Choosing mutations for a nanobody against SdhE

The target is the FAD assembly factor SdhE from a Gammaproteobacteria bacterium.

Target sequence, numbered from its first residue: MSASPNILWRCRRGIREMDLLLQQFVSRHYKDLTDEQKKSFSSLLDEADLDIMDWIMGRKPAPTEEYRNLINLICDINNPNYR

Starting nanobody, numbered the same way along its own chain: QVQLVESGGGLVQAGGSLRLSCAASGRISSTNLMGWFRQAPGKEREFVAVVSDSGDATDYAHSVKGRFTISRDNAKNTVYLQMNSLKPEDTAVYYCAVGDLNRYEPADEYWGQGTQVTVSS

Folding the sequences together gives this model.
């Protein structure tokens, strides 16, 4: 269903833009992820803040297809609230 | 400013029980998480348990699941960790933590000073 408290705790990175994107992603999309996608999301949260931000900002491609797909969902390029 | 004060640590024999308490004072967001972490000598701090602001959702490290129970009393701004069936590998300094879940501002987190739990074999 919704994300566990552990996932919510780990989404708190202390960087305004990242915190807002991760928290909204979890609120909107986490419940619809497959179990494998949820595992990959948990792995993504173990990555360094600068790496995650570089992937979100498009400065570098994420290293795996699974991460790239998750970054696309997190960013939701058709969502006007997140330009 | 939020202050966290842990209590309830001590020395206990393997198989025994302890109950940790952590009282939060000061202003915290109405939407928050409370949790427990621990650090054994020579190791990195590790997650133990976390509970949602309502108290209804919890999560545990695999190593403590079934033995430890986290709960909170929102009237007292206090989180508890009931620790049963304690093992020597549970020996650590236990830290209380509170994390704000503010969707519109960077989230703050607060940590207690730690309380020692020692489990003798």
């Amino acid at each position: 269903m919704s994300a566990s408290p552990n996932i919510l705790w780990r989404c708190r990175r202390g960087i305004r833009e990242m915190d807002l994107l991760l928290q909204q992603f979890v609120s909107r999309h986490y419940k619809d992820l497959t179990d494998e996608q949820k595992k990959s999301f948990s792995s993504l949260l173990d990555e360094a803040d600068l790496d995650i931000m570089d992937w979100i900002m498009g400065r570098k491609p994420a290293p795996t297809e699974e991460y790239r797909n998750l970054i696309n969902l997190i960013c939701d390029i058709n969502n006007p609230n997140y330009r | 400013q939020v202050q966290l004060v842990e209590s309830g640590g001590g020395l206990v024999q393997a198989g025994g029980s302890l109950r940790l308490s952590c009282a939060a004072s000061g202003r915290i967001s109405s939407t928050n998480l409370m949790g427990w972490f621990r650090q054994a000598p020579g190791k990195e701090r590790e997650f133990v348990a976390v509970v949602s602001d309502s108290g209804d959702a919890t999560d545990y490290a695999h190593s403590v699941k079934g033995r430890f129970t986290i709960s909170r009393d929102n009237a007292k701004n206090t989180v508890y960790l009931q620790m049963n069936s304690l093992k020597p590998e549970d020996t650590a300094v236990y830290y209380c933590a509170v994390g704000d879940l503010n969707r519109y501002e960077p989230a703050d987190e607060y940590w207690g000073q730690g309380t020692q739990v020692t489990v003798s074999s």

Structures and outcomes alike are computed predictions here; nothing in this document was measured.

The first design carries A107N, in the nanobody's CDR3 loop, putting a polar amide where a small methyl group was. Does it strengthen, weaken or preserve binding to the target?
Result: It preserves binding, by this estimate, and the working design keeps Ala107. The original alanine packs against the target's Arg12. Asn107 keeps that contact and adds a hydrogen bond to the target's Gln23. The extra bond brings no predicted gain, perhaps because a polar side chain gives up about as much contact with water as it wins here.

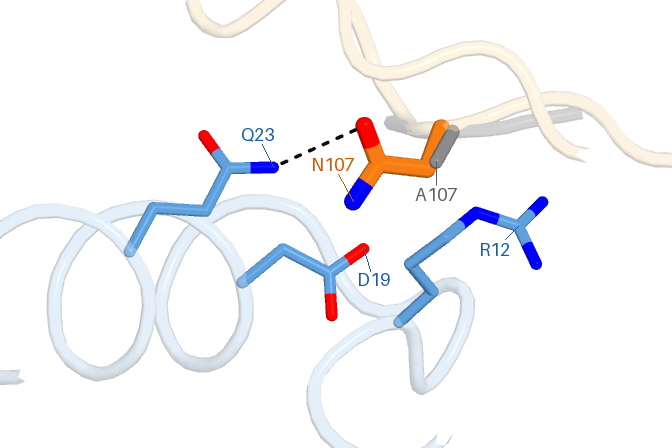
Close-up of A107N, with the old side chain gray, the new one orange and the target's Arg12, Asp19 and Gln23 blue. Only one of the repeated predictions is pictured each time, with dashes for its possible hydrogen bonds; the description keeps to bonds found in a majority of the models.

Next, D100I replaces a charged side chain in CDR3 with a greasy, branched one. How does predicted affinity change?
Result: Predicted affinity rises, and Ile100 enters the working design. The listed contact is the same before and after: the backbone of residue 100 hydrogen-bonds to the target's Arg12. That bond does not come from the side chain, so the contacts leave the improvement unexplained.

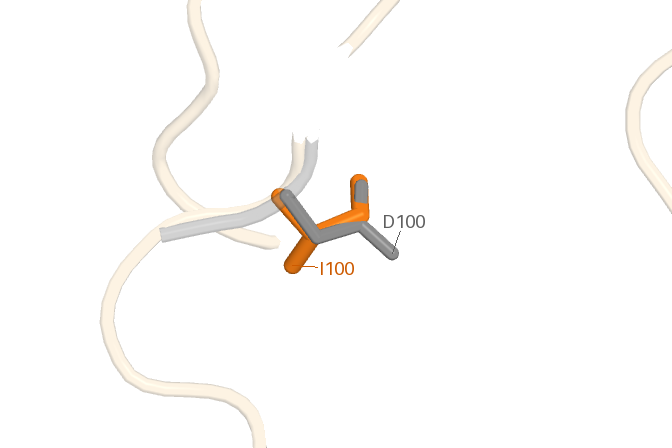
Close-up of D100I; no target residue is close enough to be drawn.

G99L sits one position earlier in CDR3 and gives a residue with no side chain a large hydrophobic one. Should this design be considered a downgrade from the working design?
Result: No, it is a predicted upgrade, and Leu99 is carried forward. Gly99 makes only slight contact with the target's Trp9 and Arg12, while Leu99 packs against both. Nearby, Val50 gains contact with Trp9, Pro106 with Leu20, and the backbone of Glu105 bonds to Gln23. There are losses too: Leu33 leaves Leu8, Leu101 leaves Arg12, and Ile100 loses its backbone bond to Arg12. A likely reason for the gain is the added hydrophobic surface against Trp9.

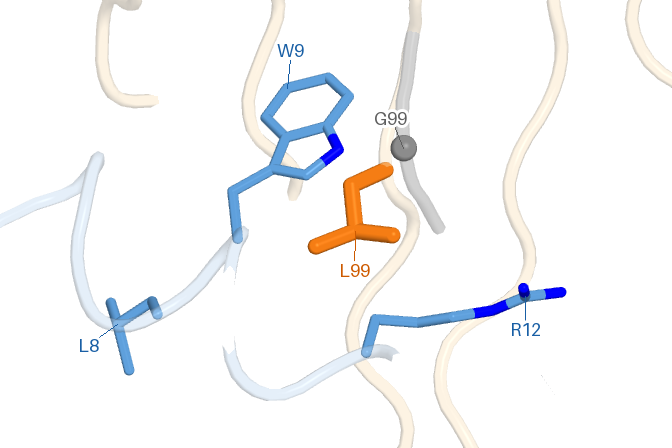
Close-up of G99L, with the target's Leu8, Trp9 and Arg12 drawn.

R103I, also in CDR3, trades a long positive side chain for a shorter hydrophobic one. Is it positive, negative or null for affinity?
Result: Null, most likely, so Arg103 stays. Both the arginine and the isoleucine only graze the target's Gln23. With so little contact in either case, the side chain probably matters little here.

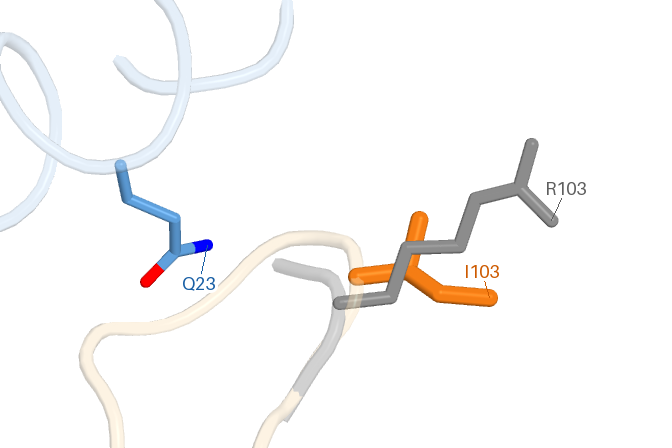
Close-up of R103I, with the target's Gln23 drawn.

Two CDR2 mutations now come together: V50I lengthens a hydrophobic side chain, and D59L turns an acid into a hydrophobic residue. Is the pair tolerated without loss of affinity?
Result: No, a large loss is predicted, and the working design is unchanged. In it, Val50 packs against the target's Pro5, Asn6 and Trp9, while Asp59 hydrogen-bonds to Ser4 and packs on Asn6. The double mutant has no reliably predicted binding arrangement. Leucine cannot replace the acid's hydrogen bond, which may contribute, but this design cannot divide the blame between the two mutations.

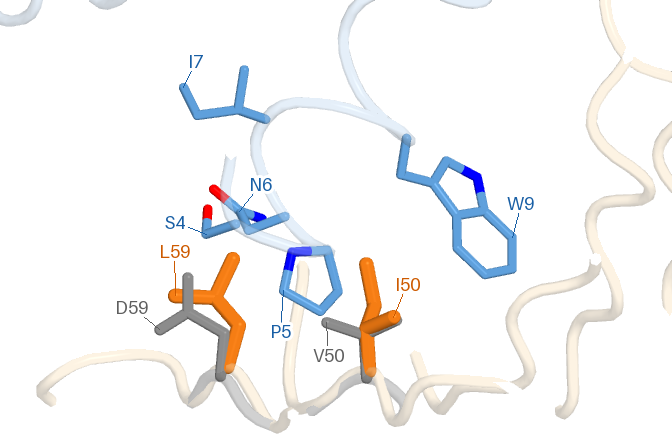
Close-up of V50I and D59L, with the variant laid onto the earlier design's pose and the target's Ser4, Pro5, Asn6, Ile7 and Trp9 drawn.

Another pair joins V50A in CDR2, which shortens the side chain, to A97R in CDR3, which adds a long, charged one. Does the pair help or harm binding?
Result: It harms binding badly, according to the prediction, and both original residues stay. Val50 touches Pro5, Asn6 and Trp9 on the target, and Ala97 packs against Trp9. With both changed, the model no longer settles on a dependable placement. Arginine's bulk and charge may fit poorly where alanine sat, though the loss of contact from Val50 could also matter; the two effects are not separated.

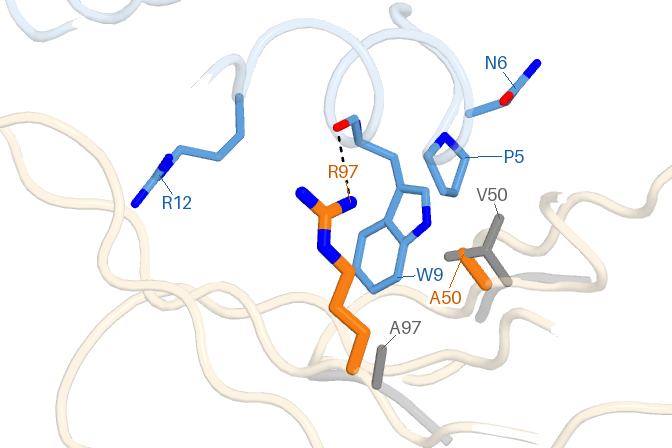
Close-up of V50A and A97R, with the target's Pro5, Asn6, Trp9 and Arg12 drawn.

D59E keeps the negative charge in CDR2 but lengthens the side chain. Does it strengthen, weaken or preserve binding?
Result: It preserves binding, by this estimate, and Asp59 remains. Both acids hydrogen-bond to the target's Ser4 and pack on Asn6. The glutamate side chain also bonds to the backbone of Asn6, without a predicted benefit. The shared acidic group probably explains why the two are interchangeable.

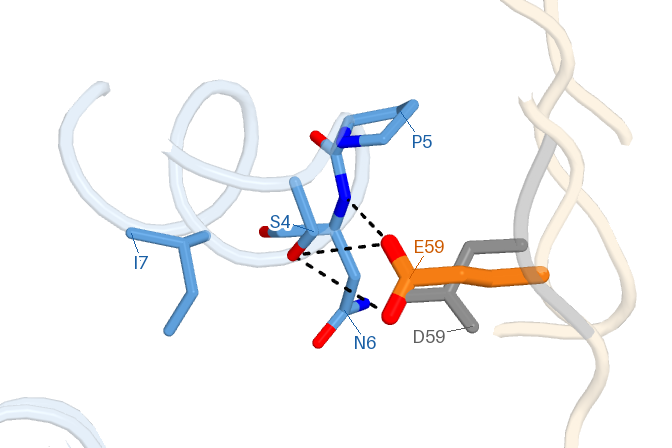
Close-up of D59E, with the target's Ser4, Pro5, Asn6 and Ile7 drawn.

A107N returns, this time in a working design that already contains Ile100 and Leu99. What happens to predicted affinity?
Result: Predicted affinity rises, and Asn107 is now carried forward. Before the change, Ala107 packs on the target's Arg12 and bonds to it through its backbone. Afterwards, the backbone of Asn107 bonds to both Arg12 and Gln23. Leu33 regains contact with Leu8, but Glu109 loses its salt bridge with Arg12. The same mutation was neutral earlier, so its value seems to depend on the surrounding residues; the contacts do not show exactly how.

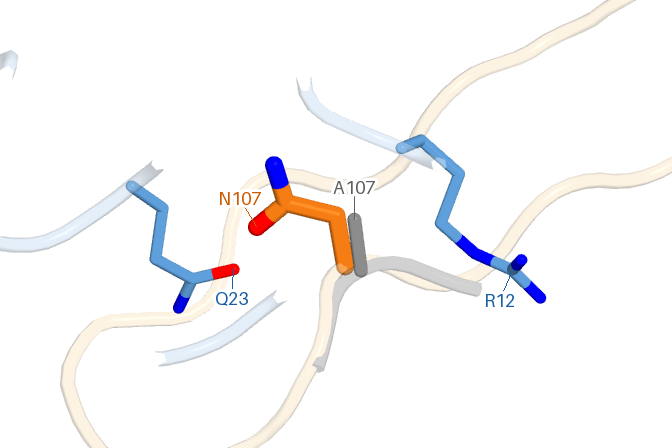
Close-up of A107N in the later working design, with the target's Arg12 and Gln23 drawn.

A97E places a negative charge at the CDR3 position that held arginine in an earlier pair. Is this design a downgrade from the working design?
Result: Yes, a severe one by prediction, so Ala97 stays. The small alanine packs against the target's Trp9; with glutamate, no trustworthy binding arrangement emerges. A larger, charged side chain probably suits this hydrophobic contact poorly. Here the mutation stands alone, so the predicted loss belongs to it.

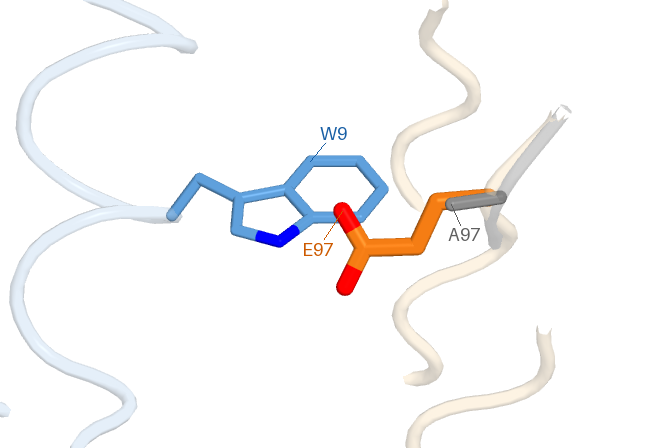
Close-up of A97E, with the variant laid onto the earlier design's pose and the target's Trp9 drawn.

L99A trims the CDR3 leucine to a methyl group. Is it positive, negative or null for affinity?
Result: Strongly negative, most likely, and Leu99 is kept. Alanine still touches the target's Trp9 and Arg12, but it has less hydrophobic surface to offer, a plausible reason for the drop. Around it, the backbones of Asn102 and Glu105 lose their bonds to Gln23, and Pro106 loses contact with Arg16. Glu109 regains its salt bridge with Arg12, which does not rescue the prediction.

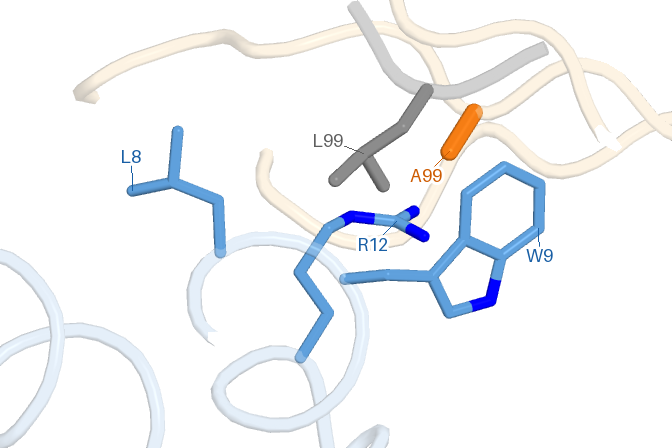
Close-up of L99A, with the target's Leu8, Trp9 and Arg12 drawn.

A57S adds a small hydroxyl group in CDR2. Is it tolerated without loss of affinity?
Result: Yes, with predicted affinity unchanged; Ala57 stays in the working design. Both residues pack against the target's Pro5. They are similar in size, which probably makes the exchange easy.

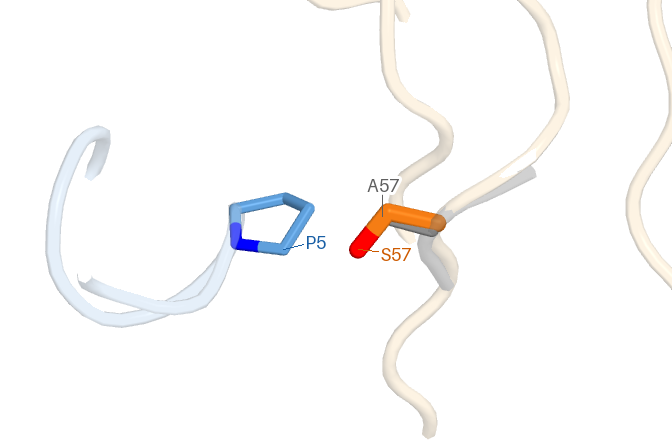
Close-up of A57S, with the target's Pro5 drawn.

The same A57S is now paired with T31S, which removes a methyl group in CDR1. Does the pair help or harm binding?
Result: Neither, really, by this prediction, and neither mutation is adopted. Residue 31 has no steady contact with the target as threonine or serine, and residue 57 packs on Pro5 either way. Two small changes that leave the contacts alone would be expected to have little effect.

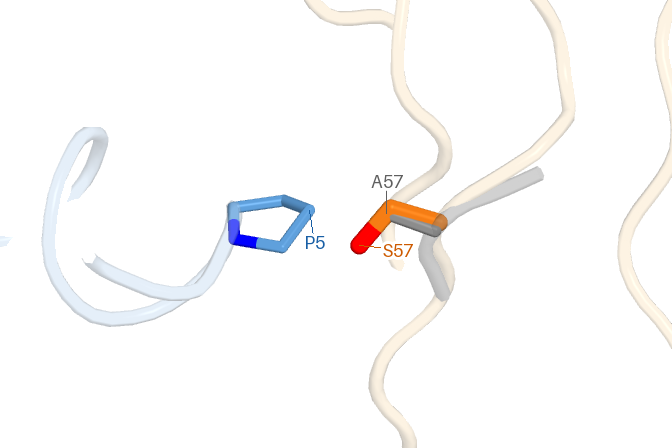
Close-up of A57S from the paired design, with the target's Pro5 drawn.

Another pair combines I28T in CDR1, hydrophobic to polar, with D108E in CDR3, which lengthens an acid. Does it strengthen, weaken or preserve binding?
Result: It strengthens binding, by this estimate, and both Thr28 and Glu108 are carried forward. Neither position holds a steady contact with the target before or after, so the contacts do not explain the gain. Nor can it be assigned to one mutation, since they were changed together.

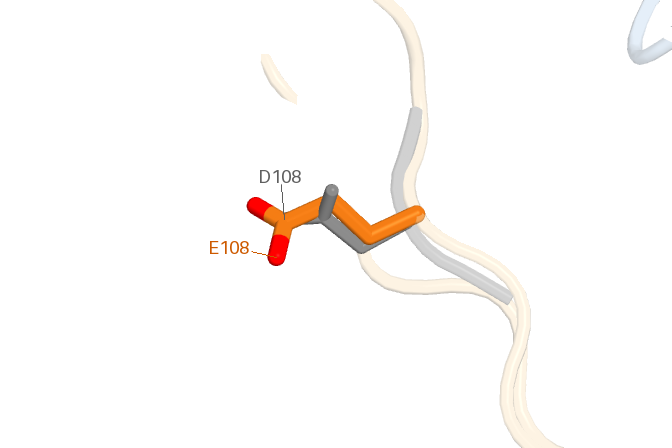
Close-up of D108E; no target residue is close enough to be drawn.

A57S is tried again, now with Thr28 and Glu108 in place. How does predicted affinity change?
Result: Predicted affinity holds steady, and Ala57 remains. Serine again packs on the target's Pro5 as alanine does. The small hydroxyl group appears to be accepted here without being needed.

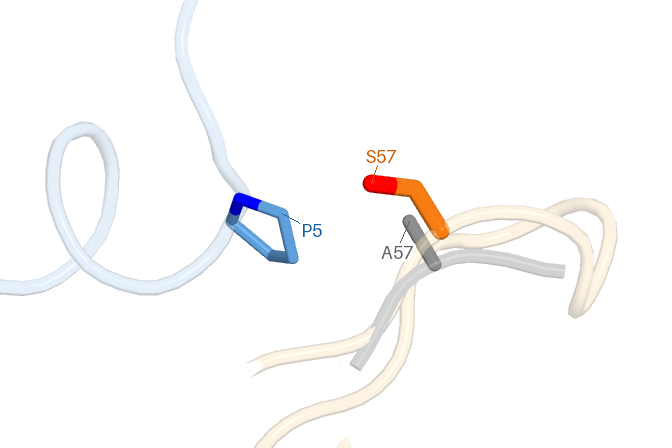
Close-up of A57S in the updated working design, with the target's Pro5 drawn.

L99A and N107A together shrink two CDR3 side chains, the second restoring the original alanine. Is this design a downgrade?
Result: Yes, a large one by prediction, and Leu99 and Asn107 both stay. In the working design, Leu99 packs on the target's Trp9 and Arg12, and the backbone of Asn107 bonds to Arg12 and Gln23. The double mutant yields no binding arrangement the model can stand behind. Lost hydrophobic surface at position 99 is a likely contributor, since L99A alone was also predicted to be much worse; what N107A adds is unclear.

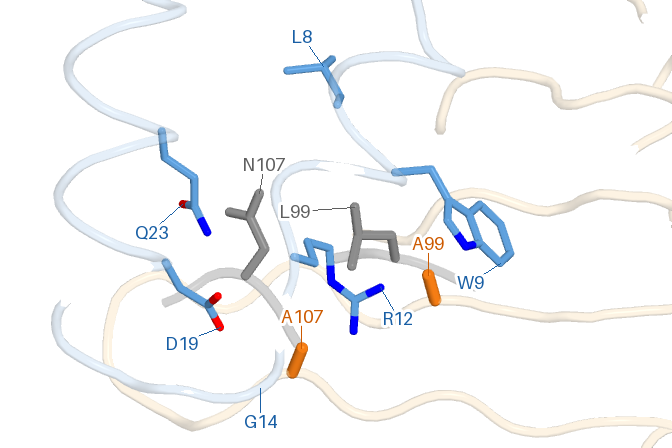
Close-up of L99A and N107A, with the target's Leu8, Trp9, Arg12, Gly14, Asp19 and Gln23 drawn.

T31S now stands alone in CDR1. Is it positive, negative or null for affinity?
Result: Null, most likely, and Thr31 stays. Neither residue steadily touches the target. Elsewhere, Leu101 gains contact with Leu8, while Asp59 loses its hydrogen bonds to Ser4 and to the backbone of Asn6. These shifts do not translate into a predicted change, and the contacts do not say why.

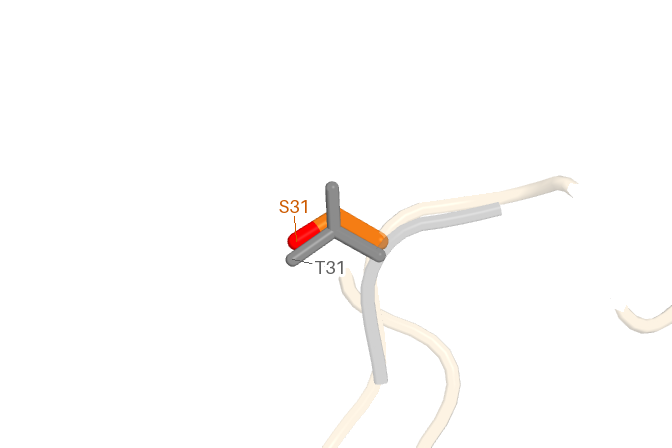
Close-up of T31S; no target residue is close enough to be drawn.

L33F, also in CDR1, replaces a branched hydrophobic side chain with a larger aromatic one. Is it tolerated without loss of affinity?
Result: No, a large loss is predicted, and Leu33 is retained. Leucine packs against the target's Pro5, Leu8 and Trp9, whereas the phenylalanine variant has no binding arrangement predicted with confidence. Both side chains are hydrophobic, so the aromatic ring's different size and shape are the likelier problem.

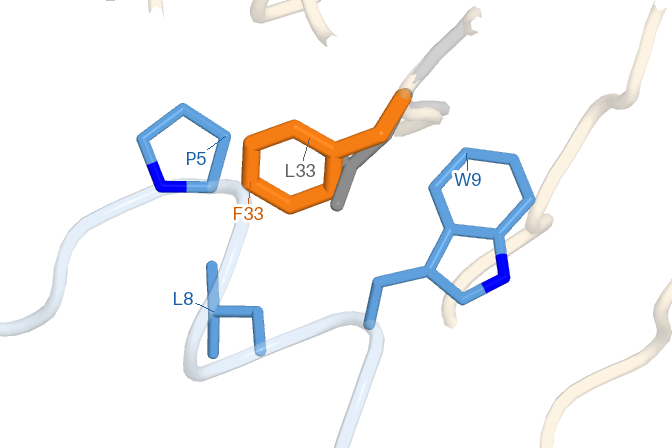
Close-up of L33F, with the variant laid onto the earlier design's pose and the target's Pro5, Leu8 and Trp9 drawn.

The best design overall is therefore the working design with I28T, G99L, D100I, A107N and D108E. It is predicted to be far better than the starting nanobody, with a confidently modelled interface.

Final sequence: QVQLVESGGGLVQAGGSLRLSCAASGRTSSTNLMGWFRQAPGKEREFVAVVSDSGDATDYAHSVKGRFTISRDNAKNTVYLQMNSLKPEDTAVYYCAVLILNRYEPNEEYWGQGTQVTVSS

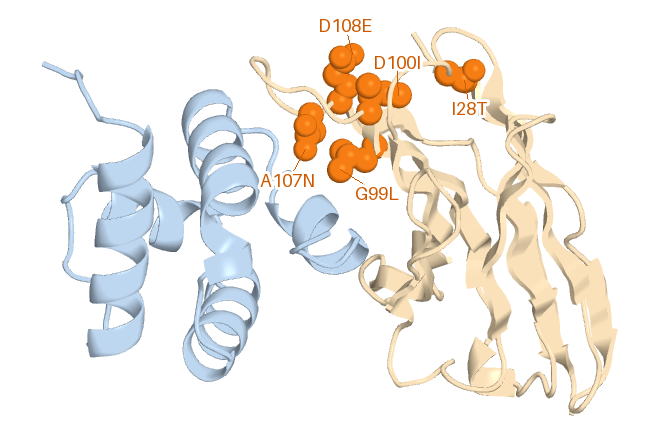
The whole final complex, with the target pale blue, the binder pale orange and the side chains that differ from the start shown as orange spheres.

What does this target want from a binder? The predictions favor a close hydrophobic fit around the target's Trp9. Position 99 wants a large hydrophobic side chain: leucine beats both glycine and alanine. Position 33 favors leucine over phenylalanine, so hydrophobicity alone is not enough. Position 97 should stay small and uncharged; glutamate fails alone, and arginine fails in a pair. Valine at 50 is the safe choice, though both alternatives were tested only alongside other mutations.

Near Ser4 and Asn6, position 59 suits an acid, either aspartate or glutamate; leucine there appeared only in a failed pair. Toward Arg12 and Gln23, asparagine at 107 is favored once Leu99 and Ile100 are present, but was neutral before them. Glu105 and Glu109 form salt bridges with Arg16 and Arg12 in the final model, a sensible match of charges, though neither was mutated.

Isoleucine is favored over aspartate at 100, and Thr28 with Glu108 as a pair, for reasons the contacts do not reveal. Positions 31, 57 and 103 tolerate the substitutions tried, so they offer freedom rather than clear gains. Above all, avoid charge at 97, trimming at 99 and an aromatic ring at 33.